The binder covers a stretch of β-strand on a bacterial BrnT family toxin, along with a neighbouring acidic loop and a helix near the toxin's C-terminus.

Target sequence: MVRTHFDWDDGNWPKCGKHGVSPEEIEYALVNEPLIAPDQRHSADEERLIAIGHNAEGRAMFVAITYRRKGNVEVIRPISARYMHAKELKRYAPYSSRT

Starting minibinder, 94 residues: MKEKDYEKIMKNLLKDVEKNEDPNIRPFEVSKMLAKKYKDNSEDIQFFFYQVVQAYAKLNNIELRKLSKDDILKAIKYYLEHPEKYDEIYKILQ

Co-folded model of the target and the binder:
């Protein structure tokens, strides 16, 4: 299976898009090689991650996600999403030998 | 200033993961080890670790969430063997 599946229901939509992003933008960002990291704002046992990606127009997006199991497959559950500011992008850029 | 700190941090992490007795340890659990050890400074360290394992996963066509303990160890070793790799890891993930 190479196709990513998403978990959308009344529990996360339209709430996930309250900052003006669409489900299509969110899905695009999640399937086009996002940077992945733990969500520092969330503790406890649940695996919650952030995905930093972009929409089809190249606009940077910050998407909080978790995973759900549906039968034998894991699906991505978006939790919240928004566009990113330039200052925030610099924070998530990998450190390098030059700044 | 932080560049050489990450190399030392990854050397220490390699040892900590090698001695961890959980054969099913995943990147998320490893990131929790970093959070416990480095506390206030752990956010950037956890992010960097995730980029190291994501780059390895992409290079080897493995899903990030399916990386084994051995894959995690190999990912850290690969970073340590290529000290200029920080910029290359970023390019691999783009």
């Amino acid at each position: 299976m190479v196709r990513t599946h998403f978990d959308w229901d009344d529990g996360n939509w339209p709430k996930c898009g309250k900052h003006g992003v669409s489900p299509e933008e969110i899905e695009y960002a999640l399937v086009n090689e996002p940077l992945i990291a733990p969500d520092q704002r969330h503790s406890a046992d649940e695996e919650r991650l952030i995905a930093i990606g972009h929409n089809a127009e190249g606009r940077a997006m910050f998407v909080a996600i978790t995973y759900r199991r549906k039968g034998n497959v894991e699906v991505i559950r978006p939790i919240s999403a928004r566009y990113m500011h330039a200052k925030e992008l610099k924070r998530y850029a990998p450190y390098s030998s030059r700044t | 200033m932080k560049e050489k700190d990450y190399e030392k941090i990854m050397k220490n992490l390699l040892k900590d993961v090698e001695k961890n007795e959980d054969p099913n340890i995943r990147p998320f659990e490893v990131s929790k080890m970093l959070a416990k050890k480095y506390k206030d400074n752990s956010e950037d360290i956890q992010f960097f670790f995730y980029q190291v394992v994501q780059a390895y996963a992409k290079l080897n066509n493995i899903e990030l969430r399916k990386l084994s303990k051995d894959d995690i160890l190999k990912a850290i070793k690969y970073y340590l063997e290529h000290p200029e790799k920080y910029d290359e890891i970023y390019k691999i993930l783009q």

All structures are computer models, and all binding effects are predicted from them rather than measured. Each design mutates the parent sequence, meaning the best binder so far, which stays unchanged unless a replacement is announced. Residues belong to the binder unless marked as the target's.

## Design 1

Q: Up, down or flat: predicted binding after p.Lys32Leu and p.Tyr50Ile?

A: Sharply down. In the parent sequence, Lys32 in helix 2 hydrogen-bonds to the backbone of target Ala44, and Tyr50 in helix 3 lies across target strand residues Ile36, Ala37 and Pro38. The variant cannot be placed reliably. Leucine's side chain cannot hydrogen-bond, and isoleucine lacks a broad ring, so either loss could matter.

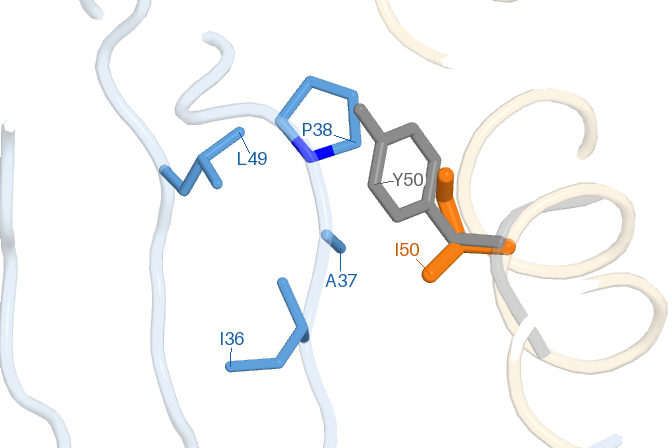
p.Tyr50Ile overlaid on the parent pose, with the old side chain gray, the new one orange, and target Ile36, Ala37, Pro38 and Leu49 blue. Each close-up shows one of several predicted models, with close polar atoms joined by dashes; the text counts only contacts that most of the models share.

## Design 2

Q: After p.Glu29Asp and p.Gln54Glu, how well does this binder bind?

A: Far less well, the model predicts. Glu29 has no stable contact, but Gln54 in helix 3 hydrogen-bonds to the backbone of target Pro34 and Ile36. No dependable complex emerges, plausibly because glutamate swaps a hydrogen-bond donor for a negative charge.

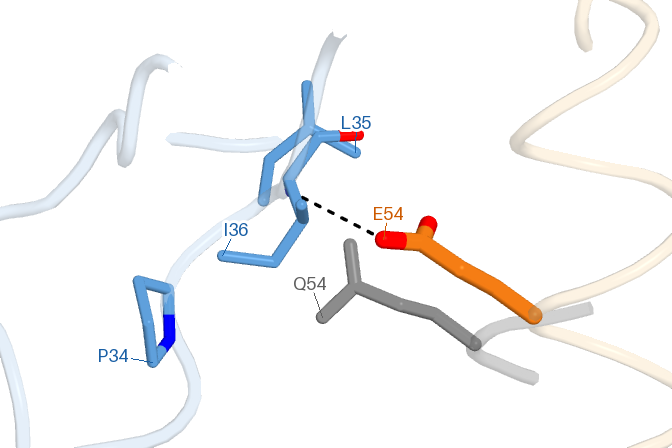
p.Gln54Glu beside target Pro34, Leu35 and Ile36.

## Design 3

Q: Would I regret ordering p.Gln54Met with p.Leu64Ala?

A: Probably; predicted binding gets much worse. Gln54 and loop residue Leu64 both rest against target Ile36 beforehand, and the binder's position is uncertain afterwards. Methionine's lack of an amide and alanine's short reach may both contribute.

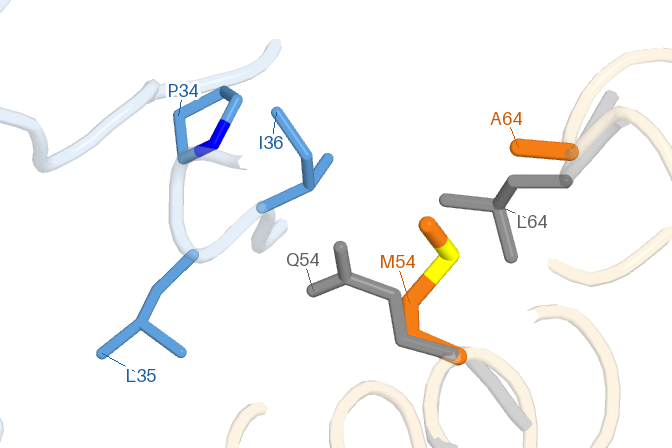
p.Gln54Met and p.Leu64Ala overlaid on the parent pose, near target Pro34 and Ile36.

## Design 4

Q: How does predicted affinity change with p.Tyr6Arg and p.Asp87Gly?

A: It holds about steady. Position 6 in helix 1 has no lasting contact either way, and Asp87 in helix 5 only grazes target Ser96 and Ser97, a touch glycine loses. As the binder shifts, Phe47 gains target Tyr95 while Tyr90 leaves target Pro94. Neither mutation is kept.

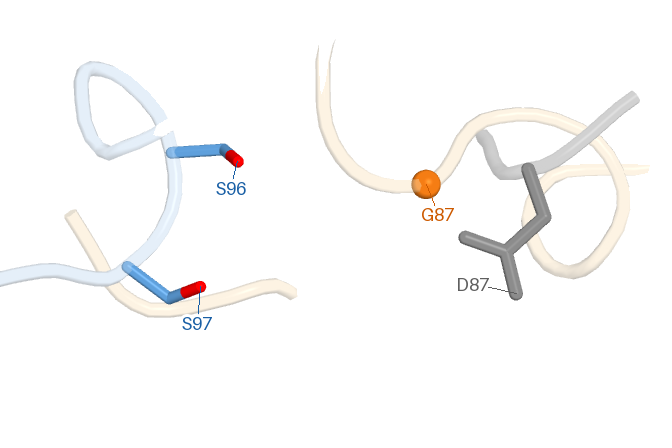
p.Asp87Gly beside target Ser96 and Ser97.

## Design 5

Q: How does the variant with p.Phe47Ala and p.Leu93Val compare with the parent sequence?

A: Its predicted affinity falls short. Phe47 in helix 3 spans target Ala37 and Tyr92, whereas alanine only brushes the strand. Position 93 trades target Leu35 for target Leu89, and the shifted binder brings Phe48 against target Tyr95. These new contacts apparently cannot replace the lost hydrophobic packing.

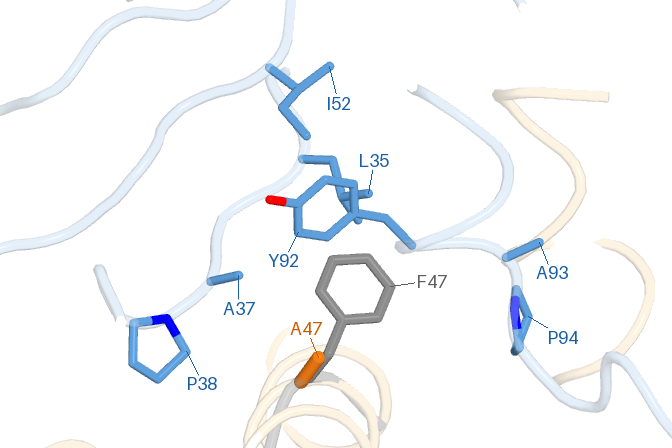
p.Phe47Ala among target Ala37, Pro38 and Tyr92.

## Design 6

Q: Suppose p.Lys58Glu and p.Tyr90Asp are introduced. What happens to binding?

A: It is predicted to weaken greatly. Lys58 in helix 3 originally forms a salt bridge with target Glu33, and Tyr90 in helix 5 leans on target Pro94. With both changed, there is no trustworthy bound model, and their effects cannot be separated.

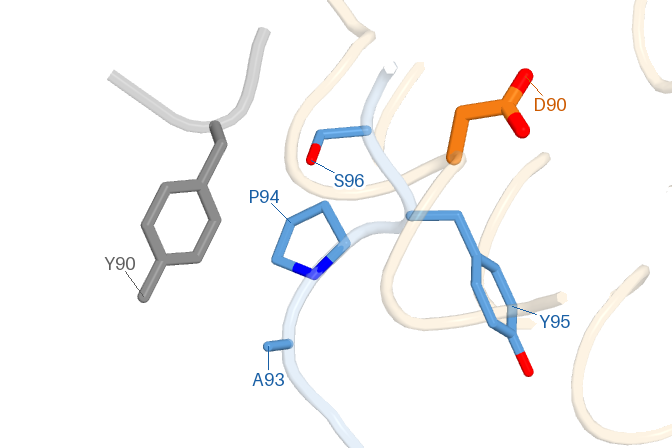
p.Tyr90Asp overlaid on the parent pose, near target Pro94 and Tyr95.

## Design 7

Q: Up, down or flat: predicted binding after p.Phe28Trp and p.Gln54Glu?

A: Far down. Phe28 in helix 2 sits against target Glu46, Glu47 and Leu49, but the variant's contacts are unresolved. Design 2 shares p.Gln54Glu, which makes that mutation the likelier cause.

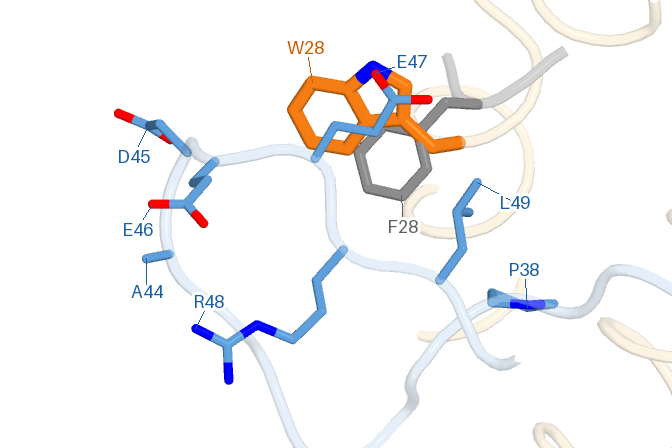
p.Phe28Trp beside target Glu46, Glu47 and Leu49.

## Design 8

Q: After p.Tyr50Met and p.Lys58Leu, how well does this binder bind?

A: Much less well, by prediction. The Tyr50 ring over the target strand and the Lys58 salt bridge are both removed, and no clear binding mode remains. Flexible methionine may substitute poorly for a flat ring, though its effect is not isolated.

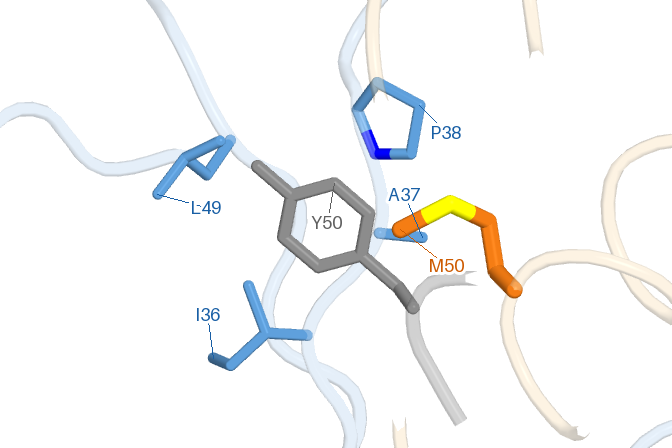
p.Tyr50Met beside target Ile36, Ala37 and Pro38.

## Design 9

Q: Would I regret ordering p.Glu3Phe with p.Phe28Glu?

A: Probably; modelled binding is far worse. Glu3 in helix 1 merely skims target Ser97, while Phe28 meets the acidic loop. The variant has no reliable placement, perhaps because target Glu46 and Glu47 repel the new Glu28.

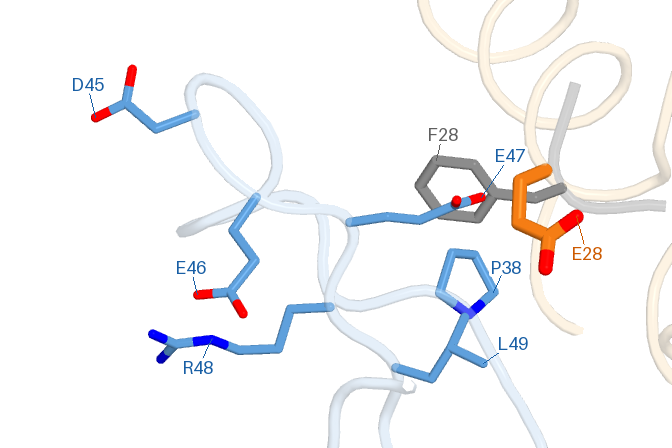
p.Phe28Glu beside target Glu46, Glu47 and Leu49.

## Design 10

Q: How does predicted affinity change with p.Glu3Asn and p.Gln54Met?

A: It falls steeply. The new interface is uncertain, but Glu3 is peripheral, so the loss of Gln54's hydrogen bonds to the target backbone is the more plausible explanation.

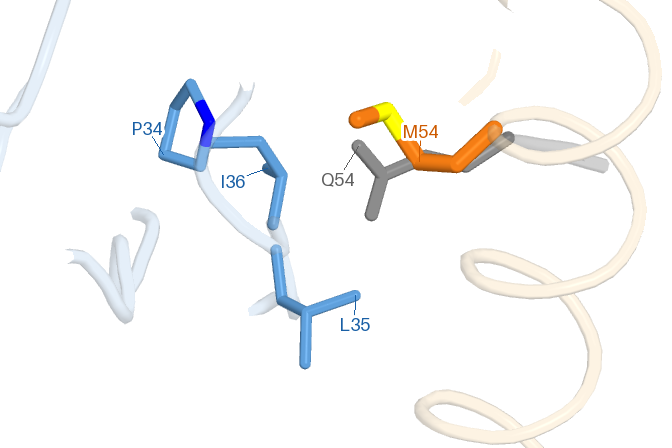
p.Gln54Met beside target Pro34, Leu35 and Ile36.

## Design 11

Q: How does the variant with p.Phe28Glu and p.Phe47Tyr compare with the parent sequence?

A: Its computed affinity falls far short. Both phenylalanines originally press against the target, and no convincing complex survives their replacement. Repulsion at the acidic loop could again be responsible, leaving the effect of a hydroxyl near target Ala37 and Tyr92 unknown.

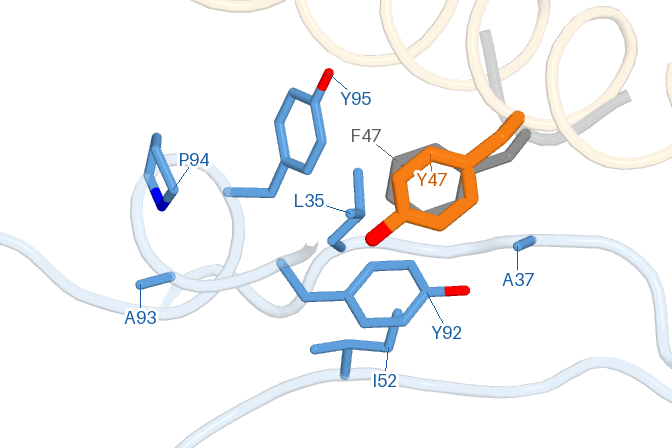
p.Phe47Tyr among target Leu35, Ala37 and Tyr92.

## Design 12

Q: Suppose p.Gln51Ser and p.Lys58Ala are introduced. What happens to binding?

A: It is expected to weaken severely. In helix 3, Gln51 has no consistent contact and serine just reaches target Leu35, while Ala58 gives up the bridge to target Glu33. The binder moves: Ile92 gains target Arg91 and Tyr92, but Glu43 loses its bridge to target Arg91 and Tyr90 leaves target Pro94. These contacts do not clearly explain so large a drop.

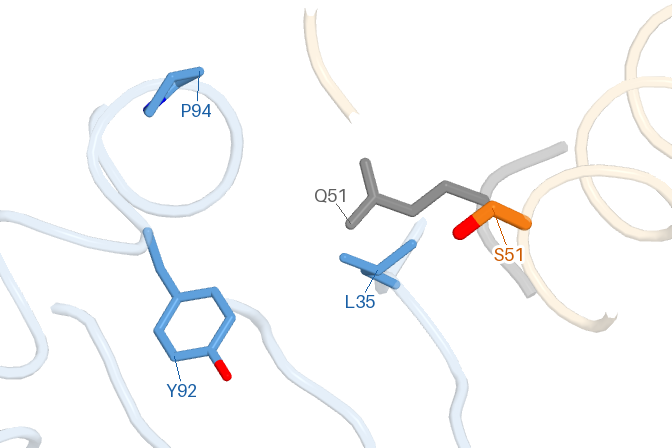
p.Gln51Ser near target Leu35, Tyr92 and Pro94.

## Design 13

Q: Up, down or flat: predicted binding after p.Asn20Asp and p.Phe28Trp?

A: Up, and this becomes the parent sequence. Loop position 20 has no stable contact before or after. In a shifted pose, Trp28 keeps target Glu46, Glu47 and Leu49 and adds target Pro38. The larger ring plausibly buries more surface, although Asp20 may contribute indirectly.

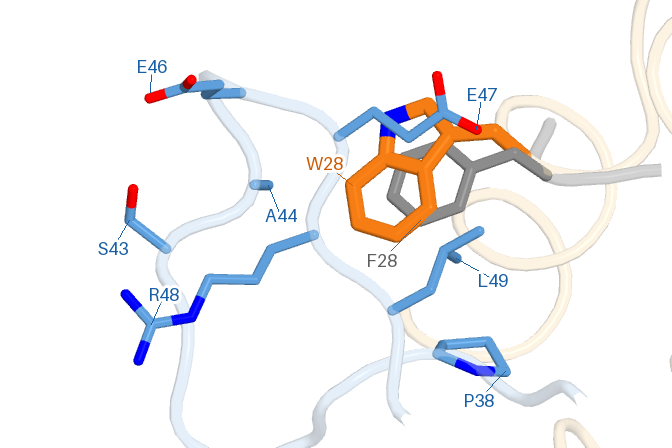
p.Phe28Trp among target Pro38, Glu46, Glu47 and Leu49.

## Design 14

Q: After p.Lys32Thr and p.Tyr50Ile, how well does this binder bind?

A: Far less well, in the model. In the new parent sequence, Lys32 touches target Ala44, and Tyr50 covers target Ile36, Ala37, Pro38 and Leu49. The variant cannot be positioned with confidence. A third loss involving Tyr50 suggests that its ring matters.

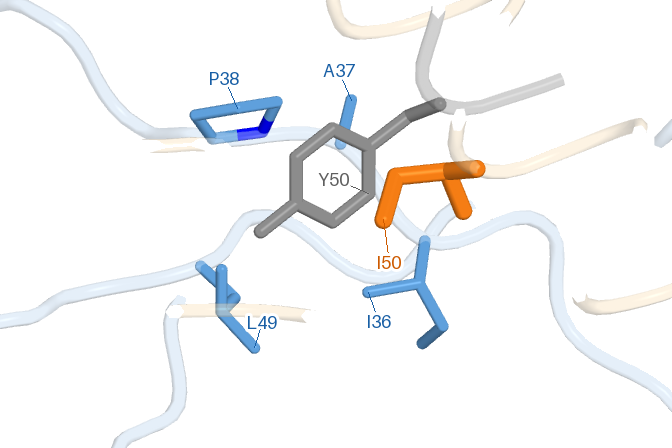
p.Tyr50Ile beside target Ile36, Pro38 and Leu49.

## Design 15

Q: Would I regret ordering p.Phe47Ser with p.Lys58Tyr?

A: Probably; predicted binding gets worse. Ser47 loses target Tyr92 and scarcely reaches the strand, while Tyr58 rests on target Glu33 without a salt bridge. The binder shifts, gaining contacts with target Leu35 and His54 but losing Asp44's bridge to target Arg91 and Gln51's hydrogen bond to target Ile36. Position 47 again seems to need bulk.

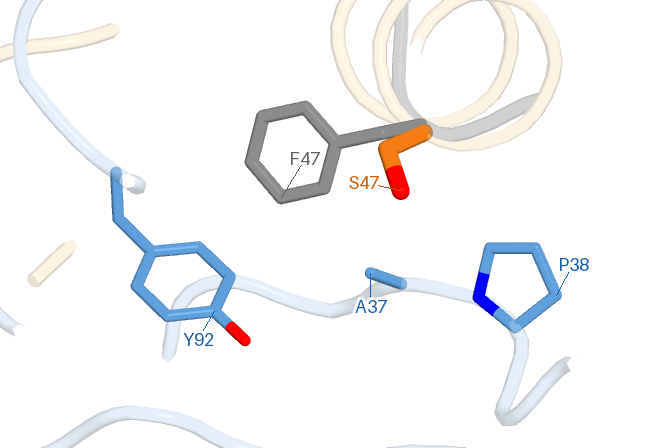
p.Phe47Ser near target Ala37, Pro38 and Tyr92.

## Design 16

Q: How does predicted affinity change with p.Lys58Glu and p.Glu88Ile?

A: It rises, and both mutations join the parent sequence. Glu58 loses the bridge to target Glu33, which appears dispensable here. In helix 5, Glu88 has no steady partner, whereas Ile88 nestles against target Pro94 and Arg98. The binder resettles, bringing Gln51, Lys91 and Ile92 onto target Leu35, Pro94 and Tyr92 respectively, while Leu93 leaves target Leu35. Added nonpolar packing is a likely explanation, though neither mutation is tested alone.

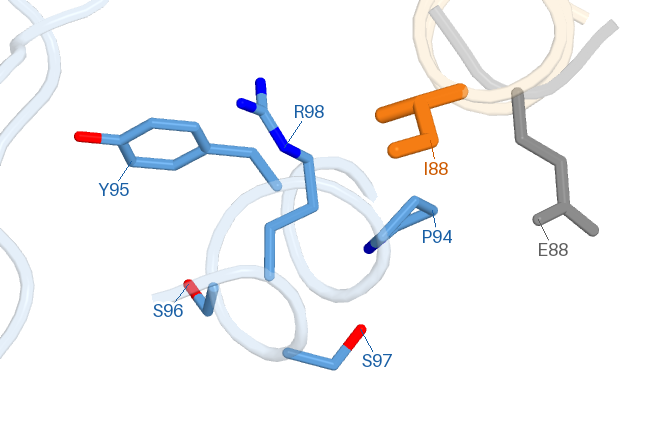
p.Glu88Ile beside target Pro94, Tyr95 and Arg98.

## Design 17

Q: How does the variant with p.Gln54Glu and p.Glu63Asp compare with the parent sequence?

A: It falls far short in predicted affinity. Beforehand, Gln54 still bonds to the target backbone and loop residue Glu63 touches target Val2; afterwards, the arrangement is uncertain. The missing amide is again the suspect, though the shorter Asp63 may add to the loss.

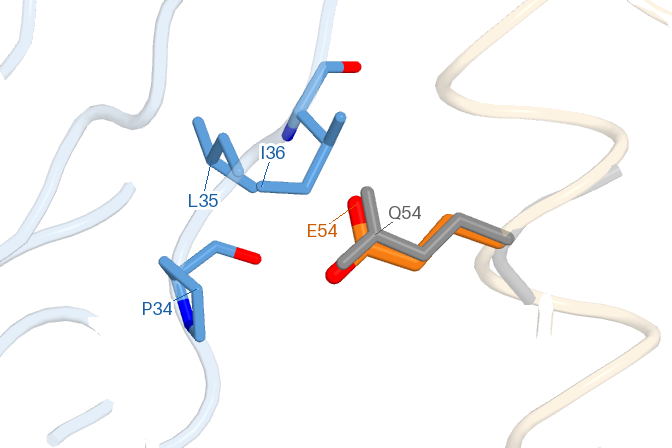
p.Gln54Glu overlaid on the parent pose, near target Pro34 and Ile36.

## Design 18

Q: Suppose p.Arg26Gln and p.Ile88Glu are introduced. What happens to binding?

A: It is predicted to weaken sharply. Loop position 26 loses a faint contact with target Glu47, and position 88 releases target Pro94 and Arg98. Lys91 also leaves target Pro94, while Trp28 exchanges target Pro38 and Leu49 for target Asp45. This supports a role for Ile88, but both ends of the interface change.

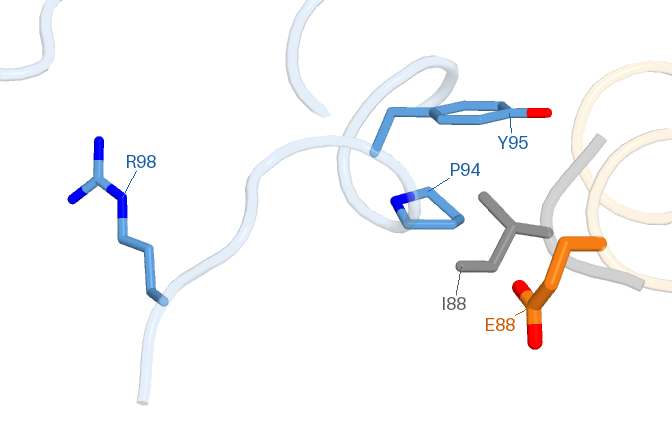
p.Ile88Glu beside target Pro94, Tyr95 and Arg98.

## The final design

Design 16 is the best overall, carrying p.Asn20Asp, p.Phe28Trp, p.Lys58Glu and p.Glu88Ile. Its interface is confidently modelled, and its predicted binding is far better than the starting binder's.

Final sequence: MKEKDYEKIMKNLLKDVEKDEDPNIRPWEVSKMLAKKYKDNSEDIQFFFYQVVQAYAELNNIELRKLSKDDILKAIKYYLEHPEKYDIIYKILQ

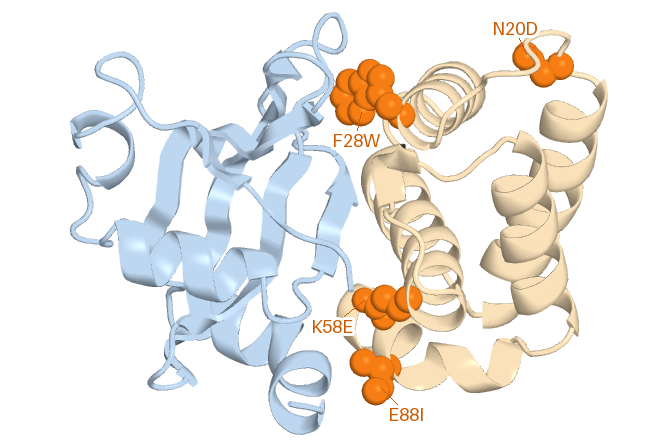
The final complex, with the target pale blue, the binder pale orange and side chains that differ from the start as orange spheres.

## What this target wants

Because mutations come in pairs, each position's role is an inference. The predictions favor aromatic rings over the target's strands: tryptophan at 28, tyrosine at 50, and phenylalanine at 47, which also reaches target Tyr92. They favor glutamine at 54 for hydrogen bonds to the target backbone, and nonpolar isoleucine at 88 against target Pro94 and Arg98. Salt bridges from Asp44 to target Arg91 and from Arg65 to target Glu47 and Glu74 are present but untested, while the one from position 58 can be given up.

The predictions disfavor an acid at 28, small side chains at 47, isoleucine or methionine at 50, glutamate or methionine at 54, and a return to glutamate at 88.